Student: The target is the DUF3791 domain-containing protein from Bacteroidales, possibly one domain of a longer chain, and the binder is a nanobody. Residues are numbered sequentially along each chain.
Target sequence: MSEDGKMAMQANKSANVIKAICELYGVSLQEAVDAYYQSDTSELIEDGVADLQCRSDKYLATIIWEEHNEGKRIY
Starting binder sequence: QVQLVESGGGSVQPGESLRLSCQASGRIFIIIYMAWYRQAPGKQRELVARIARSGRIKYGDSAWGRFTISRDNTRNTVYLQMTSLNVEDTAVYYCNGFIIPEDPSEGAGNYWGRGTQVTVSS

Predicted structure:
């Protein structure tokens, strides 16, 4: 796969996961973007760790949203 | 089944050091991050330190300058090196991991150890 093809695929994946966050949780685009880019999970997706980028957009959105909520949890 | 087991807690005198360890076991697909939290009697559980798989580290206010988190990637183990301990560090220290298990029925998310007591007294 060409370098341009890799960049296009990566850009599509992040956008699709962010969109899935909006759809699943009814949050604003800005909140979904923040949850995605503040997460450690998105770093692993973008780096291809353990082929995480091959999991569905909705599955990854659930993981990222759970990570986001844990950052806000009061014990 | 994914489990987190802490070790290394105990009683020490002010100014001394302790090193806590936590190992994640079970059928794990990936660990997103591991962390240490603590809870003193009557207080909320608070973040001490967190280390992501990427190596990114975040320290809570209580740990700044005195505690160091590190991990052994090959053993799914995280460590907390605590120095210059004082009475205010007395608490139960909990290991936490944000983990995706191999078995999807176990559920991805936060896993917690049972905690290890750290007591600092003269």
């Amino acid at each position: 796969m060409s370098e341009d093809g890799k960049m296009a695929m990566q850009a599509n994946k992040s956008a699709n996961v962010i969109k899935a966050i909006c759809e699943l949780y009814g949050v604003s685009l800005q909140e979904a973007v923040d949850a995605y880019y503040q997460s450690d999970t998105s770093e692993l997706i973008e780096d291809g760790v353990a082929d995480l980028q091959c999991r569905s957009d909705k599955y990854l959105a659930t993981i990222i949203w759970e990570e986001h909520n844990e950052g806000k949890r009061i014990y | 089944q994914v489990q987190l087991v802490e070790s290394g807690g105990g009683s020490v005198q002010p100014g001394e050091s302790l090193r806590l360890s936590c190992q994640a076991s079970g059928r794990i697909f990936i660990i997103i991050y591991m962390a240490w939290y603590r809870q003193a009697p009557g207080k909320q559980r608070e973040l001490v330190a967190r280390i992501a798989r990427s190596g990114r580290i975040k320290y809570g206010d209580s740990a700044w300058g005195r505690f160091t988190i590190s991990r052994d990637n090959t053993r799914n183990t995280v460590y907390l090196q605590m120095t210059s301990l004082n009475v205010e560090d007395t608490a139960v220290y909990y290991c936490n991991g944000f983990i995706i298990p191999e078995d999807p029925s176990e559920g991805a998310g936060n896993y917690w150890g049972r905690g290890t007591q750290v007591t600092v007294s003269s």
How does the starting design sit on the target?

Tutor: In the model, all three CDR loops touch the target. From CDR1, F29 lies against the target's A50, L52 and R55, I30 against V49, I32 against D40 and L44, and Y33 against E67. From CDR2, A52 meets D40, R53 rests on L44 and V49, S54 hydrogen-bonds to E43, and R56 forms salt bridges with D40 and E43. From CDR3, F98 covers I63, E66 and E67, I100 touches I63, and N110 hydrogen-bonds to E70. Framework residues R45 and W112 both contact Y75. So the binder faces greasy residues interspersed with many acids. Bear in mind that the structures and the binding effects, however plausible, are computed predictions, not measurements.

Student: Take I30->V in CDR1, which faces the target's V49. Should we consider that design a downgrade from the template?

Tutor: Yes, a predicted downgrade, so I30 stays. I30 touches V49 in the template, but the model doesn't settle on a reliable placement for V30, so its new contacts can't be read. Valine is only slightly smaller and just as greasy, and the contacts don't explain the drop.

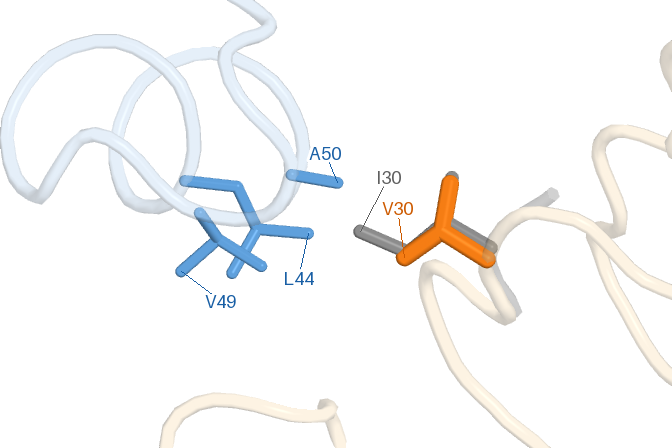
I30->V beside target residues L44, V49 and A50, with the old side chain in gray, the new one in orange and the target's residues in blue. Throughout, dashed lines are the polar contacts of just the one model drawn; the text counts only contacts that most of the models share.

Student: Next, a pair: R56->K in CDR2 and A108->W in CDR3. In which direction do they push predicted binding?

Tutor: Downward, so neither is kept. R56 holds salt bridges to the target's D40 and E43, while A108 only grazes Y59 and I63. Lysine keeps the positive charge, and tryptophan is far bulkier than alanine. That bulk may be hard to fit, but the mutations come together and the modelled complex is uncertain, so the blame can't be divided.

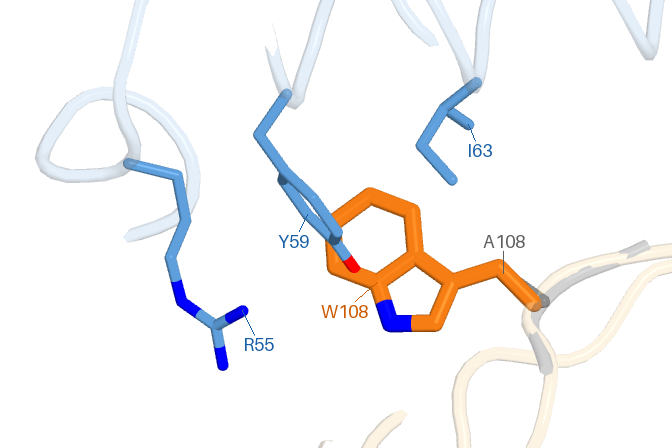
A108->W laid onto the earlier design's pose, near target residues R55, Y59 and I63.

Student: Now R53->L in CDR2, next to the target's L44 and V49. Does the binder bind more or less avidly?

Tutor: Less avidly, the predictions say, and R53 remains. In the template, R53 lies along L44 and V49. Leucine is greasy like those two, so it looks reasonable on paper, yet no dependable arrangement emerges for it. The contacts leave this result unexplained.

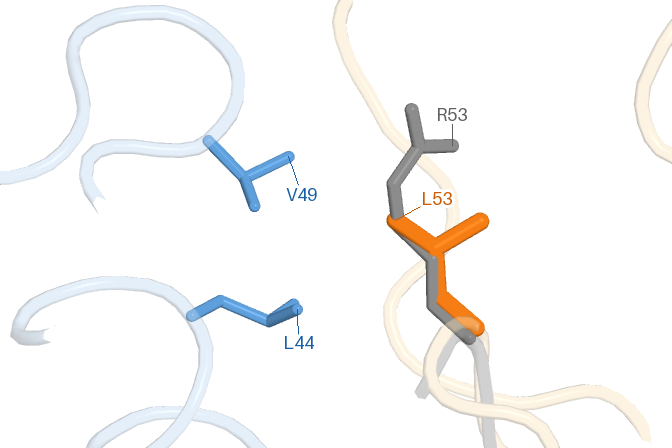
R53->L beside target residues L44 and V49.

Student: S54->F, also in CDR2, replaces a small polar residue with a large aromatic one. Weaker or stronger?

Tutor: Weaker, by prediction, so the template keeps S54. That serine hydrogen-bonds to the target's E43. Phenylalanine's side chain can't form such a bond, which may contribute to the loss, though the model gives no trustworthy view of where F54 goes.

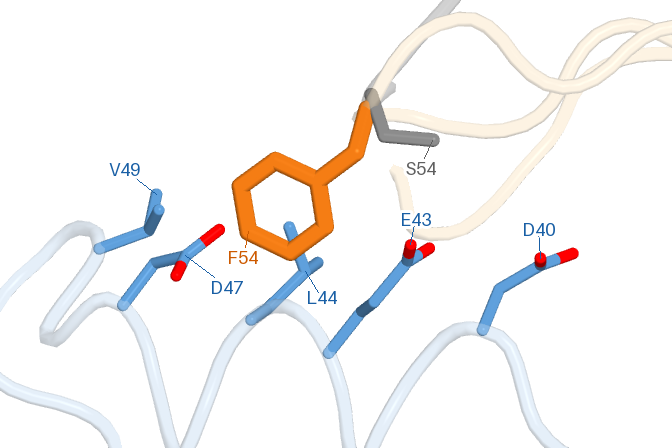
S54->F laid onto the earlier design's pose, near target residues D40, E43, L44, D47 and V49.

Student: What about R56->A, which strips that CDR2 side chain down to a methyl group? Does predicted binding survive intact?

Tutor: No, it is expected to weaken, and R56 stays. This mutation is made alone, so the result belongs to it. R56 pairs with the target's D40 and E43, and alanine has no charge to offer either acid. Losing those salt bridges is the likely reason, even though the variant's own pose is unclear.

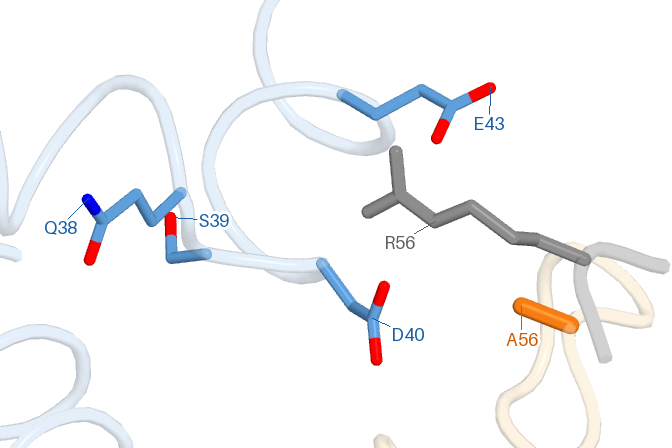
R56->A near target residues Q38, S39, D40 and E43.

Student: I32->P puts a proline in the middle of CDR1. Is that design a stronger or weaker binder than the template?

Tutor: Weaker, as modelled, so I32 is retained. I32 sits against the target's D40 and L44. Proline is smaller and stiffens the backbone, so the loop may no longer present itself in the same way. That is an inference, because the prediction for P32 is too unsure to show its contacts.

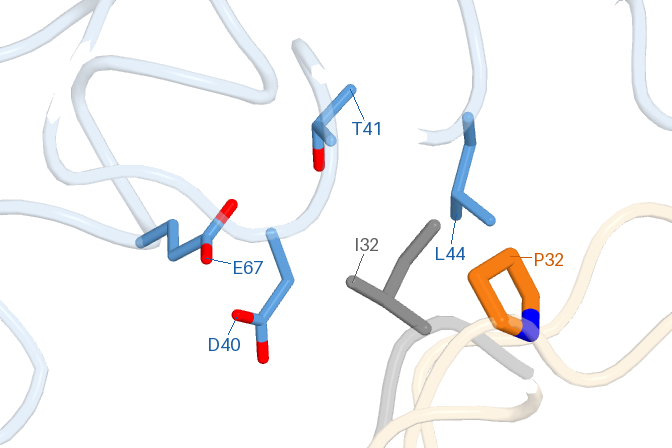
I32->P near target residues D40, T41, L44 and E67.

Student: N110->M is in CDR3, where the asparagine meets the target's E70. Is it a downgrade from the template?

Tutor: Yes, a predicted downgrade, and N110 stays. Asparagine both touches E70 and hydrogen-bonds to it. Methionine is longer and greasy, perhaps an awkward neighbor for a charged acid. How M110 really sits is left open by the model.

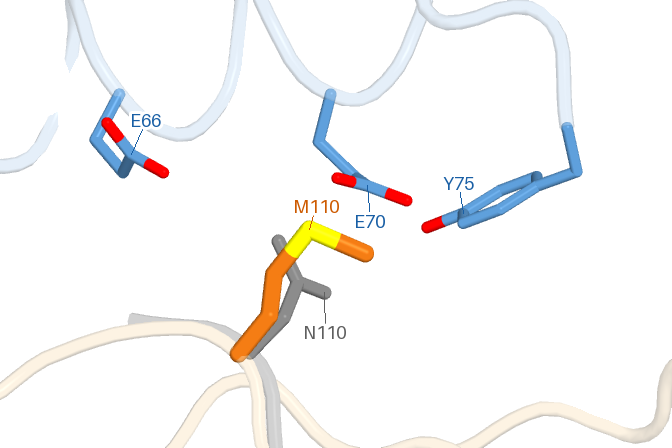
N110->M laid onto the earlier design's pose, near target residues E66, E70 and Y75.

Student: Another pair: S54->D in CDR2 with F98->Y in CDR3. Which way does predicted binding move?

Tutor: Downward, and both are dropped. S54 bonds to the target's E43, and F98 covers I63, E66 and E67. Aspartate would bring a negative charge toward an acid, which probably repels. Tyrosine keeps the aromatic ring but adds a hydroxyl. With two mutations and no firm pose, neither can be singled out.

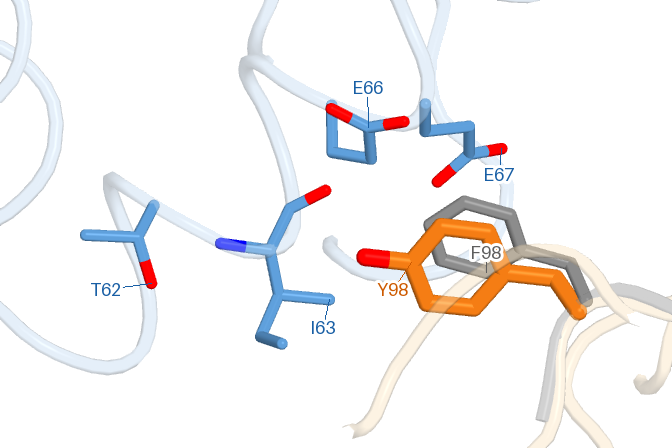
F98->Y laid onto the earlier design's pose, near target residues T62, I63, E66 and E67.

Student: Then R53->Y in CDR2 together with N110->A in CDR3. Does the binder bind more or less avidly?

Tutor: Far more avidly, according to the prediction, so both mutations enter the template. Y53 still covers the target's L44 and V49, now with an uncharged aromatic ring that may suit greasy neighbors better than arginine. A110 gives up the hydrogen bond to E70 but still touches it. Elsewhere, F98 also reaches E70, and R45's backbone hydrogen-bonds with the backbone of Y75, while I30 loses V49. The two mutations arrive together, so their shares are unknown.

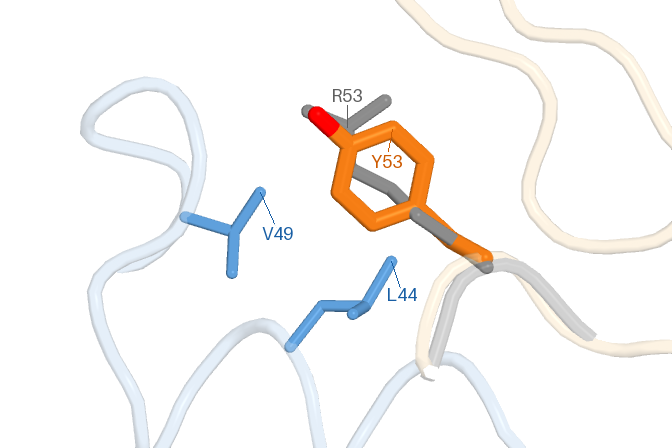
R53->Y beside target residues L44 and V49.

Student: From that new template, F29->L trims a CDR1 aromatic that touches A50, L52 and R55. Weaker or stronger?

Tutor: Stronger, by prediction, and L29 is carried forward. L29 itself touches only the target's A50. Around it, I30 regains V49, and both I100 and A108 touch I63. Against that, R45's backbone bond with Y75, A52's contact with D40 and S54's bond to E43 all disappear. Perhaps the smaller side chain lets its neighbors settle better, but gains and losses are mixed.

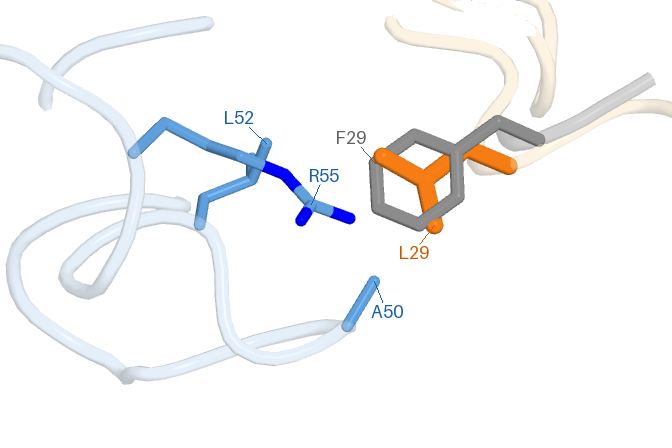
F29->L near target residues A50, L52 and R55.

Student: Now R56->N in CDR2 with F98->V in CDR3. Does predicted binding survive intact?

Tutor: No, it is expected to weaken greatly, so both are rejected. R56 is salt-bridged to the target's D40 and E43, and F98 spans E66, E67 and E70. Asparagine has no charge, and valine is smaller with no ring. Either change could hurt, but the pair can't be separated, and the resulting pose isn't reliable.

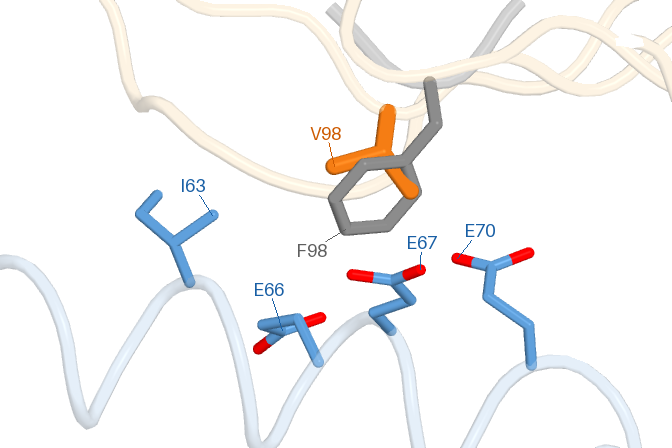
F98->V near target residues I63, E66, E67 and E70.

Student: F98->M changes that CDR3 position alone. Is it a stronger or weaker binder than the template?

Tutor: Much weaker, as predicted, so F98 stays. Here the contacts can be read: M98 touches the target's I63, E66 and E67 but loses E70. R45 and W112 both lose Y75. I32 gains L44, A52 gains D40 and A108 gains Y59, without making up the difference. Methionine is greasy but has no aromatic ring, which may be what this spot misses.

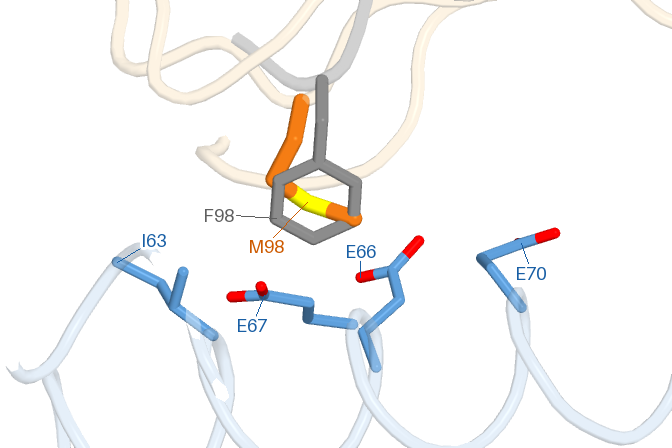
F98->M near target residues I63, E66, E67 and E70.

Student: R50->P is in CDR2, at an arginine with no steady contact to the target. Should that design count as a downgrade?

Tutor: Yes, a large one by prediction, and R50 is kept. With no steady contact to lose, the explanation must be indirect. Proline removes a positive charge that faces an acid-rich surface, and it also stiffens the loop. Either could matter, and the model offers no clear pose to decide between them.

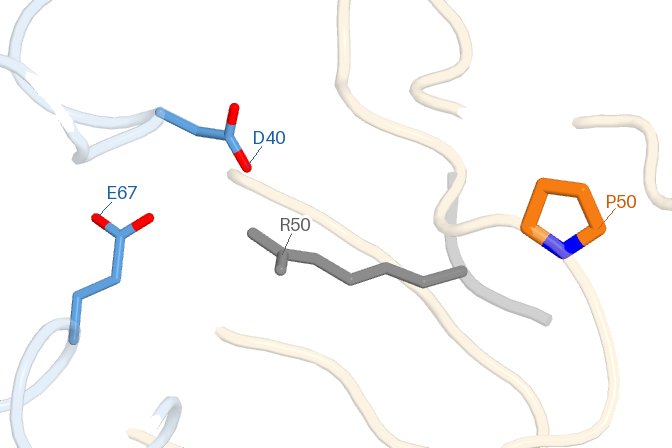
R50->P laid onto the earlier design's pose, near target residues D40 and E67.

Student: And R50->L, which removes the charge without bringing in a proline? In which direction does it push predicted binding?

Tutor: Sharply downward, so R50 stays again. Leucine doesn't carry proline's backbone restriction, but it is uncharged too. Together, the two results suggest that the positive charge helps here, perhaps through the target's nearby acids. The pose of L50 is itself too doubtful to confirm that.

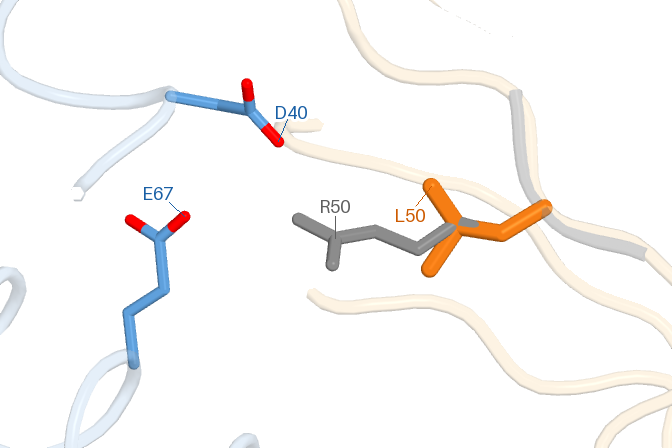
R50->L laid onto the earlier design's pose, near target residues D40 and E67.

Student: Let's put I30->V on the current template, where I30 touches V49. Does the binder bind more or less avidly?

Tutor: More avidly, it is predicted, so V30 joins the template. The same mutation is predicted to weaken the starting design, so its effect depends on the surroundings. V30 only brushes the target's L44, V49, A50 and L52, while R45's backbone bond with Y75 returns. Those modest changes don't fully account for the gain.

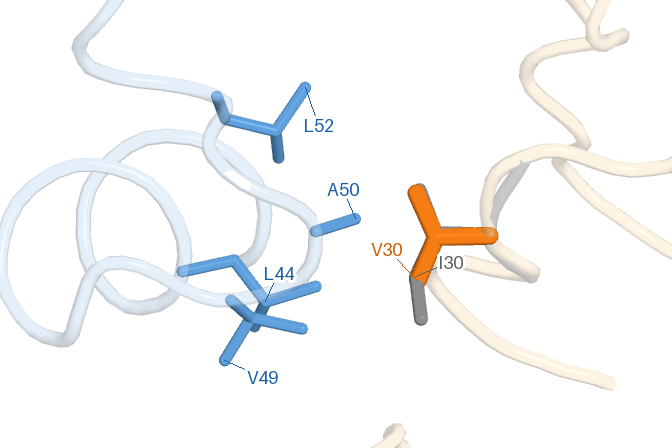
I30->V near target residues L44, V49, A50 and L52.

Student: Last, A52->L with Y53->R in CDR2, the second restoring the starting residue. Weaker or stronger?

Tutor: Far weaker, by prediction, so A52 and Y53 stay. A52 lightly meets the target's D40, and Y53 covers L44 and V49. Leucine adds bulk near an acid, and arginine swaps an aromatic ring for a charge beside greasy residues. Both could hurt, but they are tested together, and no credible pose shows how.

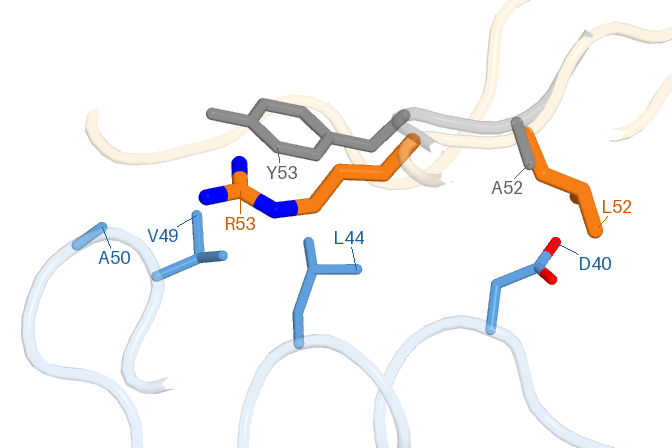
Y53->R and A52->L laid onto the earlier design's pose, near target residues D40, L44, V49 and A50.

Student: So which design ends up best, and how does it sit?

Tutor: It is the starting design with F29->L, I30->V, R53->Y and N110->A, and it is predicted to bind far better than the start. In its model, R50 and R56 both form salt bridges with the target's D40, and R56 also reaches E43. Y53 covers L44 and V49, F98 spans I63, E66, E67 and E70, and R45 and W112 hold Y75.
Final binder sequence: QVQLVESGGGSVQPGESLRLSCQASGRILVIIYMAWYRQAPGKQRELVARIAYSGRIKYGDSAWGRFTISRDNTRNTVYLQMTSLNVEDTAVYYCNGFIIPEDPSEGAGAYWGRGTQVTVSS

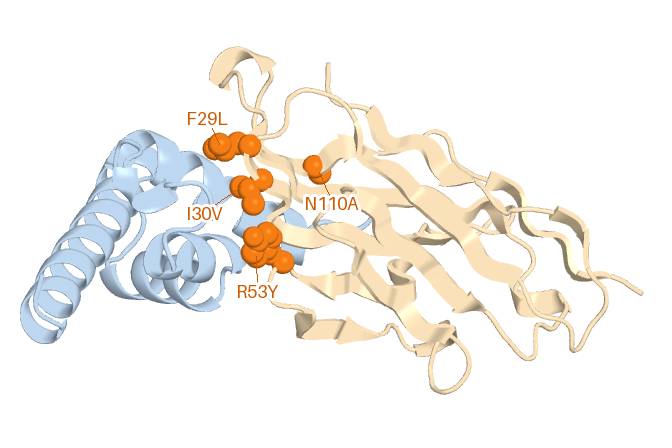
The whole final complex, with the target in pale blue, the binder in pale orange and the side chains that differ from the start as orange spheres.

Student: What, then, does this target want from a binder?

Tutor: The predictions favor positive charge facing its acids. R56 should stay arginine: alanine alone is predicted to hurt, and lysine and asparagine fail only in pairs, so they are less certain. R50 also looks worth keeping, since both uncharged replacements are predicted to do much worse. At 98, phenylalanine is favored over methionine, while tyrosine and valine are tested only alongside other mutations. At 53, tyrosine over L44 and V49 looks best, though its gain comes paired with N110->A and its reversal with A52->L. At 110, small alanine appears in the best design and longer methionine is predicted to hurt, so the hydrogen bond to E70 seems dispensable. In CDR1, modest greasy side chains suit 29 and 30, although valine at 30 helps only in the later template, and proline at 32 is best avoided. At 54, keep the small serine: phenylalanine is predicted to hurt, and aspartate, tested only in a pair, adds an unwelcome negative charge. Finally, retest mutations when the template changes, because the predictions for I30->V reverse.